# Side-chain substitutions in a minibinder against tapasin

The starting design is an 84-residue helical minibinder that rests its first two helices against the β-strands of the Ig-like C1-type domain of tapasin from Chlorocebus aethiops.

Target sequence: PKVSLMPATLAWAAPGEAPPELLCLVSHFYPPGGLEVEWELRGGPGGRSQKAEGQRWLSALRHHSDGSVSLSGHLQPPPVTTEQHGARYACRIHHPSLPASGRSAEVT

Starting binder sequence: GSLSEEEERRMVEVFYMAIEILAERGDFESARTLLTMLSRYRRARREARREPSPEAERILRRLLEMMVEFLDEEELEEARRIVA

On binder helix 1, Y16 hydrogen-bonds to target E21 and lies against target H74. Binder E20 and E24 form salt bridges with target R62 and hydrogen-bond to target S72 and S70, respectively. On helix 2, A31 and L35 cover target M6, while R42 pairs with target E21. All structures and binding effects here come from a prediction model, not from experiments.

Substitutions always refer to the binder. Each mutant is built on and compared with the incumbent, the best design so far.

## Helix 1 and the periphery

M11L+P52G+S53D alters one helix 1 residue and two loop residues, none in steady contact with the target. Predicted binding is essentially unchanged, and the starting design stays. The new residues also make no lasting contact, consistent with positions outside the interface.

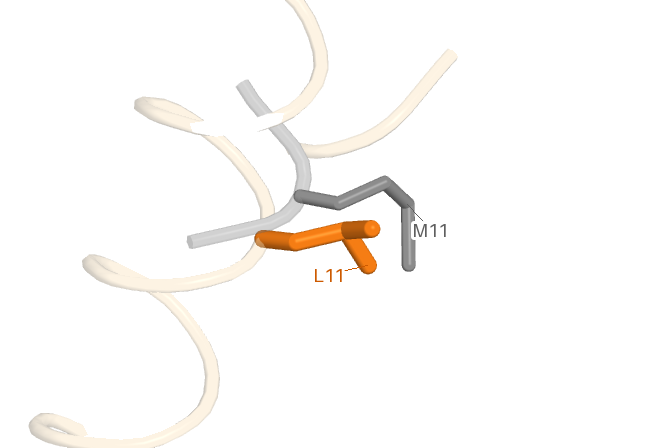
M11L, with no target residue near enough to draw; close-ups show old side chains in gray, new ones in orange and target residues in blue. Here and below, any dashes link polar atoms that lie close in one sampled model; a bond that most other predictions lack is treated as absent in the text.

I19W+E20W+I21Y+E24W replaces both glutamates that pair with target R62, along with isoleucines that graze target M6 and L23 (I19) and R62 (I21). The mutant underperforms in silico and is dropped. The model cannot place it reliably. Lost charge pairing and added aromatic bulk are both plausible causes.

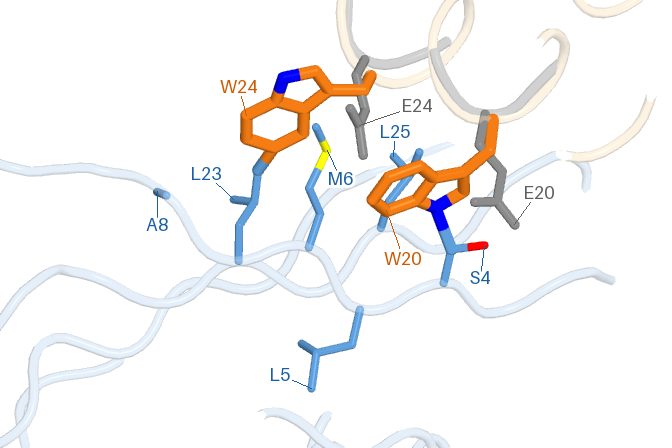
E20W and E24W, with the old binder overlaid on the new pose, near target M6, L23 and L25.

## The patch around target M6

In M17A+A23I+L35F, the original M17 brushes target R62, A23 just reaches target M6 and L25, and L35 rests on target M6. The combination is predicted to strengthen binding greatly and becomes the incumbent. In a shifted pose, I23 sits against target M6 and L25, and F35 spans target M6, E21, L22 and L23. The larger hydrophobic side chains probably fill this mostly nonpolar patch better, although no substitution is tested alone.

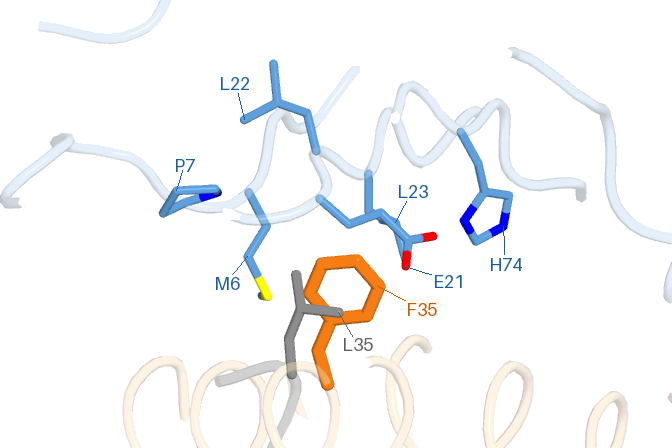
L35F beside target M6, E21, L22 and L23.

R32F+F35M+I82T changes that phenylalanine, an arginine lying on target M6 and P7, and a helix 4 isoleucine against target R62, H63 and H64. The model finds binding about equally likely, so the incumbent remains. F32 retains target P7, M35 keeps target M6, E21 and L23, and T82 keeps target R62 and a backbone hydrogen bond to target H63. Methionine seems able to cover much the same surface as the ring.

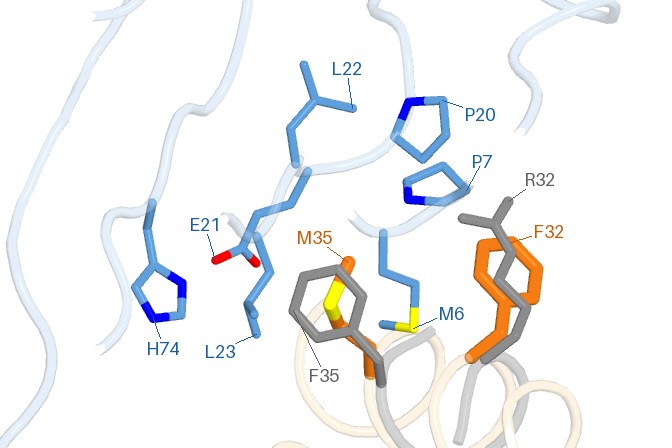
F35M and R32F near target M6, P7, E21 and L23.

## Charged residues across the interface

E20D+I23Q+R42N+I82D involves three helices. E20 bonds to target R62, H64 and S70, I23 covers target M6 and L25, R42 meets target E21 and W57, and I82 lies along target R62 to H64. This mutant is expected to be a weaker binder and is set aside. It adopts a different pose in which none of the new residues holds a contact. Shortening the charged side chains while making the hydrophobic ones polar may remove too much at once.

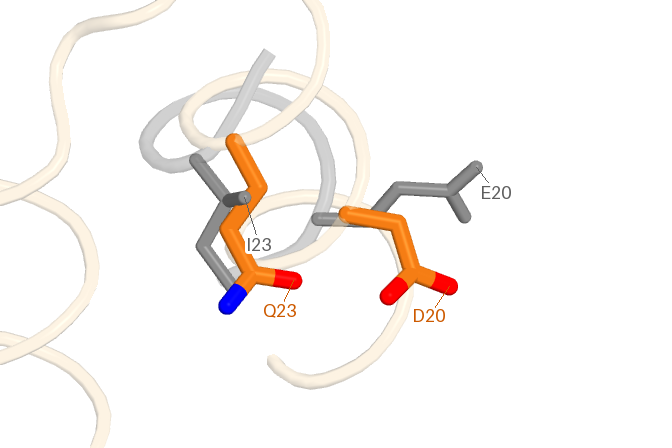
E20D and I23Q, with the old binder overlaid on the new pose and no target residue near enough to draw.

Of the residues replaced in E8A+F28R+E29R+R42K, only R42 steadily engages the target, at E21 and W57. The mutant outperforms the incumbent in silico and succeeds it. R28 hydrogen-bonds to the backbone of target L5, and K42 keeps the salt bridge without touching target W57. The pose shifts, with binder E20 exchanging its bond to target H64 for target S59 and S72. The gain could come from the new backbone bond, the repositioning or the more positive charge.

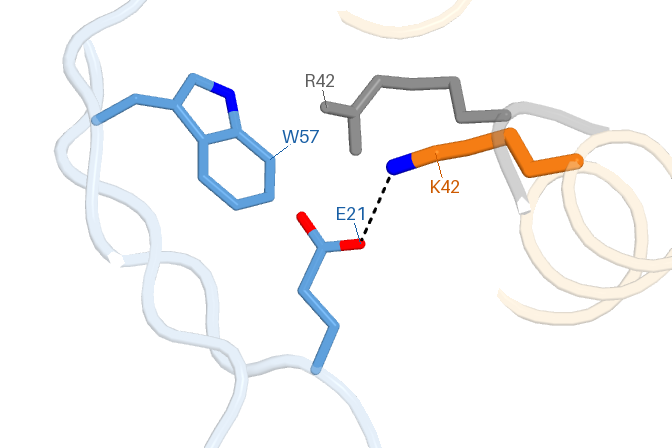
R42K beside target E21 and W57.

E20D+R32Q+E77R follows. E20 contacts target L25, S59, R62 and S72, R32 rests on target M6 and P7, and E77 has no steady partner. Predicted binding hardly moves, and the incumbent is retained. D20 keeps target L25 and S72 but loses target S59 and R62, Q32 preserves the arginine's packing, and R77 stays free. The salt bridge from position 20 thus appears dispensable here, perhaps because binder E24 also pairs with target R62.

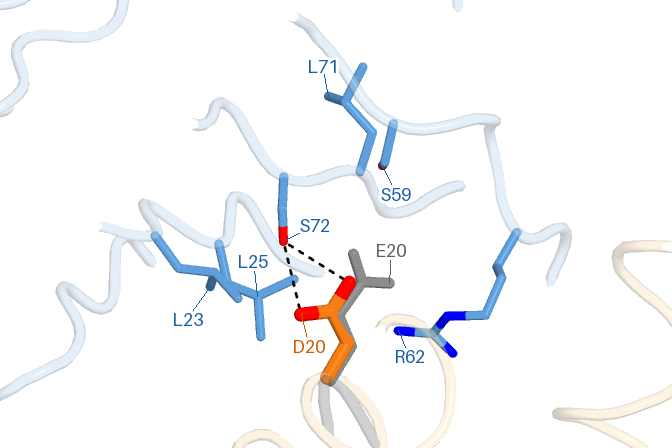
E20D among target L25, S59, R62 and S72.

## Helix 2 and target E21

In I19V+R32F+K42Y, the outgoing I19 grazes target L23, R32 lies on target M6 and P7, and K42 pairs with target E21. By the model, the mutant is far less likely to bind, and it is discarded. V19 skims target M6, F32 keeps the arginine's contacts, and Y42 leans on target W57 with no salt bridge. The pose shifts, and binder Y16 loses its hydrogen bond to target E21. Since R32F was tolerated in an earlier combination, the lost charge pair is a likelier cause.

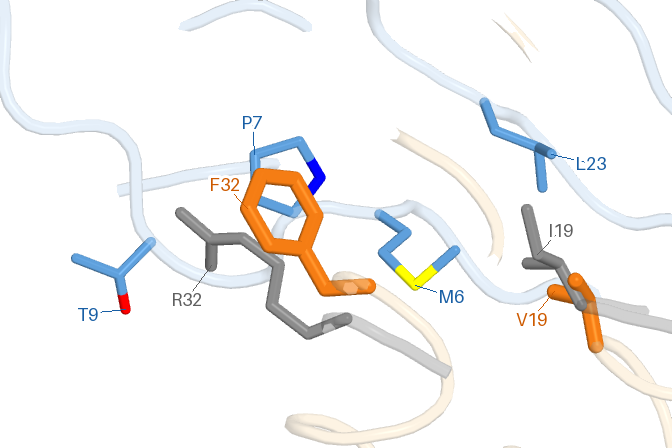
R32F and I19V near target M6, P7, T9 and L23.

R28I+F35I+K42F replaces the arginine bonded to target L5, the ring over target M6, E21 and L23, and the lysine paired with target E21. These substitutions are predicted to weaken binding sharply and are not kept. I28 meets target P7 and I35 reaches the same residues as the ring, but F42 has no stable partner, and binder I23 loses target M6. The missing salt bridge is again a suspect, though thinner coverage of the nonpolar patch may contribute.

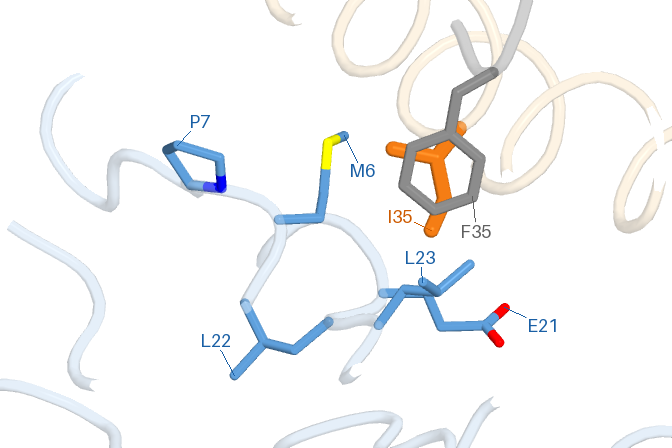
F35I beside target M6, E21 and L23.

## The margins of the interface

I19V+T33R+A84Q changes residues with little hold on the target, only I19 lightly touching target L23. The mutant is expected to be a slightly stronger binder and is carried forward. None of the new residues makes a steady contact, so the contacts do not explain the gain. The result does suggest that I19V alone did not cause the earlier large loss.

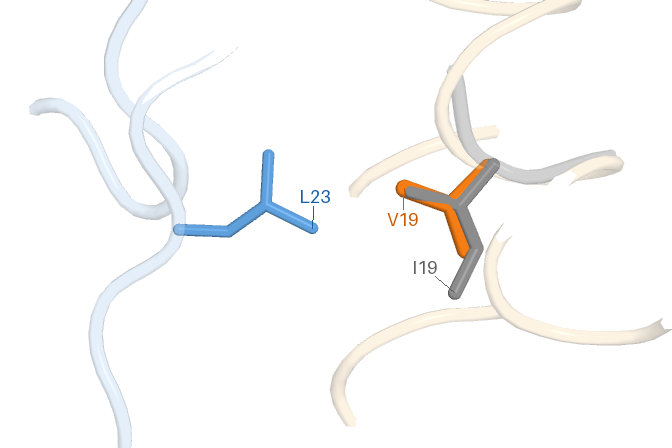
I19V near target L23.

In D72S+E77R+I82A, the first two positions have no steady partner, while I82 rests on target A60. The mutant performs on a par with the incumbent in silico and does not replace it. A82 touches target R62 instead, and the other new residues remain unengaged. A large side chain at position 82 appears unnecessary.

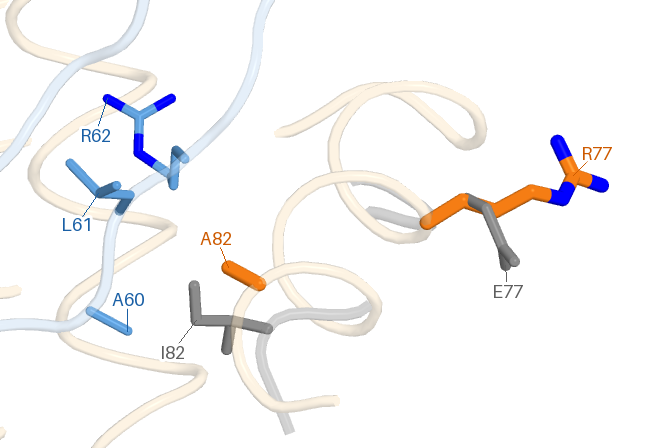
I82A and E77R, with target A60, L61 and R62.

S2P+A18G+R28M+R32Q alters two noncontacting residues, plus the arginines on the target L5 backbone (R28) and on target M6 and P7 (R32). No clear change in binding is predicted, and the incumbent stands. M28 gives up the hydrogen bond and only brushes target M6, while Q32 keeps its predecessor's contacts. Either that bond matters little, or new packing of binder A31 against target M6 helps offset its loss.

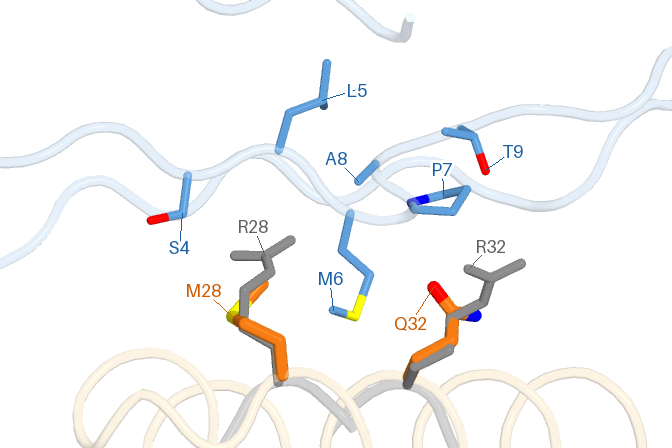
R32Q and R28M along target L5, M6 and P7.

## The surroundings of target R62 and E21

E24Q+R32L+K42R+I82Q replaces a glutamate that touches target L25, hydrogen-bonds to target S27 and S70, and pairs with target R62. R32 lies on target M6 and P7, K42 pairs with target E21, and I82 meets target A60. Binding is less likely by the model, so the mutant is dropped. In a shifted pose, Q24 bonds only to target H28. L32 and R42 preserve the earlier contacts, R42 adds target W57, and Q82 engages target H63 and H64. Loss of the E24 network is a plausible cause, though the return to arginine at position 42 may also count.

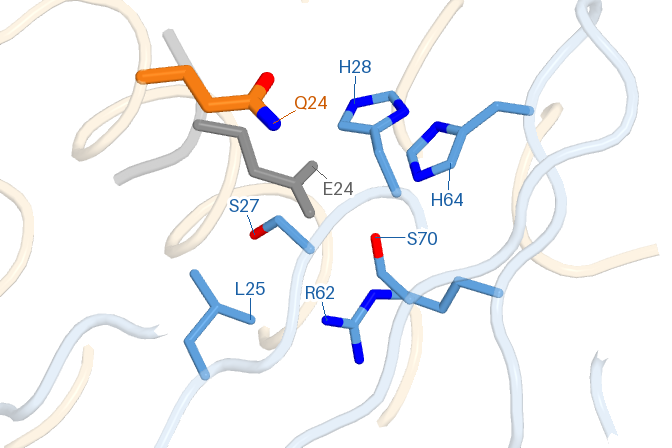
E24Q among target S27, H28, R62 and S70.

S39L+R50G+R62E+V68A changes four residues without steady target contacts, including the binder's own R62 on helix 3. It narrowly outperforms the incumbent in silico and takes its place. L39 now lies against target E21, and binder Y16 regains contact with target L23. The other new residues stay unengaged, so added packing may explain the gain, although indirect effects cannot be excluded.

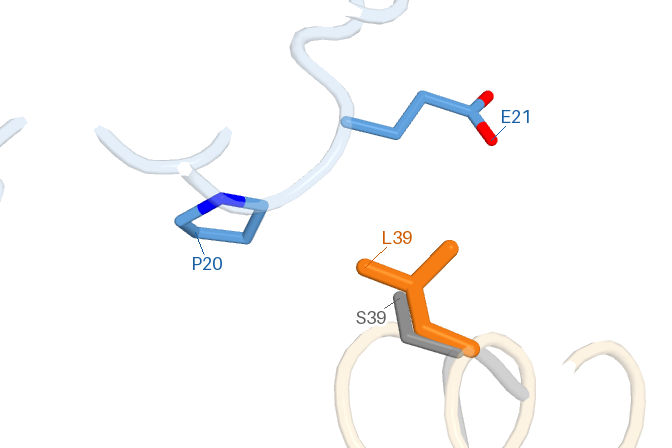
S39L beside target P20 and E21.

In A17T+E20M+I21Q+L39K, the outgoing A17 and I21 skim target R62, E20 engages target L25, R62 and S72, and L39 rests on target E21. The mutant is expected to be a much weaker binder and is not adopted. No reliable pose emerges, so its contacts cannot be read. Methionine cannot reproduce the polar bonds of a carboxylate, which may matter, but the other substitutions could share responsibility.

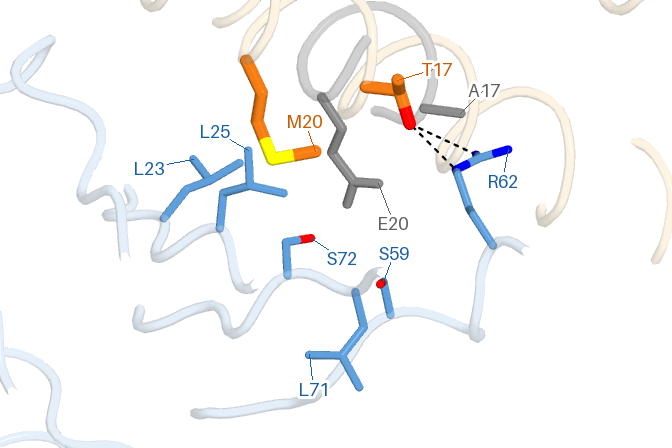
E20M and A17T near target L25, S59, R62 and S72.

## The complete interface

The best design carries E8A+M17A+I19V+A23I+F28R+E29R+T33R+L35F+S39L+R42K+R50G+R62E+V68A+A84Q. It is predicted to bind far more strongly than the starting design, with a confidently modelled interface.

Final binder sequence: GSLSEEEARRMVEVFYAAVEILIERGDRRSARRLFTMLLRYKRARREARGEPSPEAERILRELLEMMAEFLDEEELEEARRIVQ

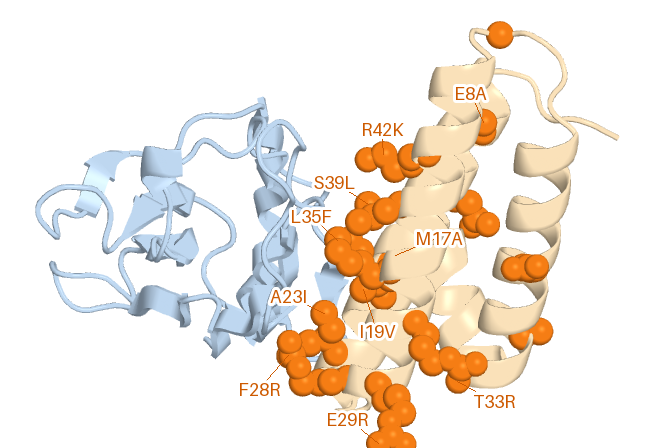
The final complex, with the target in pale blue, the binder in pale orange and side chains that differ from the start as orange spheres.

The predictions favor a hydrophobic center flanked by complementary charges. Sizeable nonpolar side chains at binder positions 23 and 35 (isoleucine, and phenylalanine or perhaps methionine) cover target M6, L23 and L25. On one side, glutamate at 24 and glutamate or aspartate at 20 face target R62 and the nearby serines, with binder E78 adding a salt bridge. On the other, a positive residue at 42, lysine in the best design, pairs with target E21, supported by binder Y16 and L39. Binder positions 28, 32 and 82 appear more permissive.

The predictions disfavor uncharged residues at 20, 24 or 42, and a cluster of bulky aromatics on helix 1. Every mutant with such a change underperforms in silico, although always in combination with other substitutions.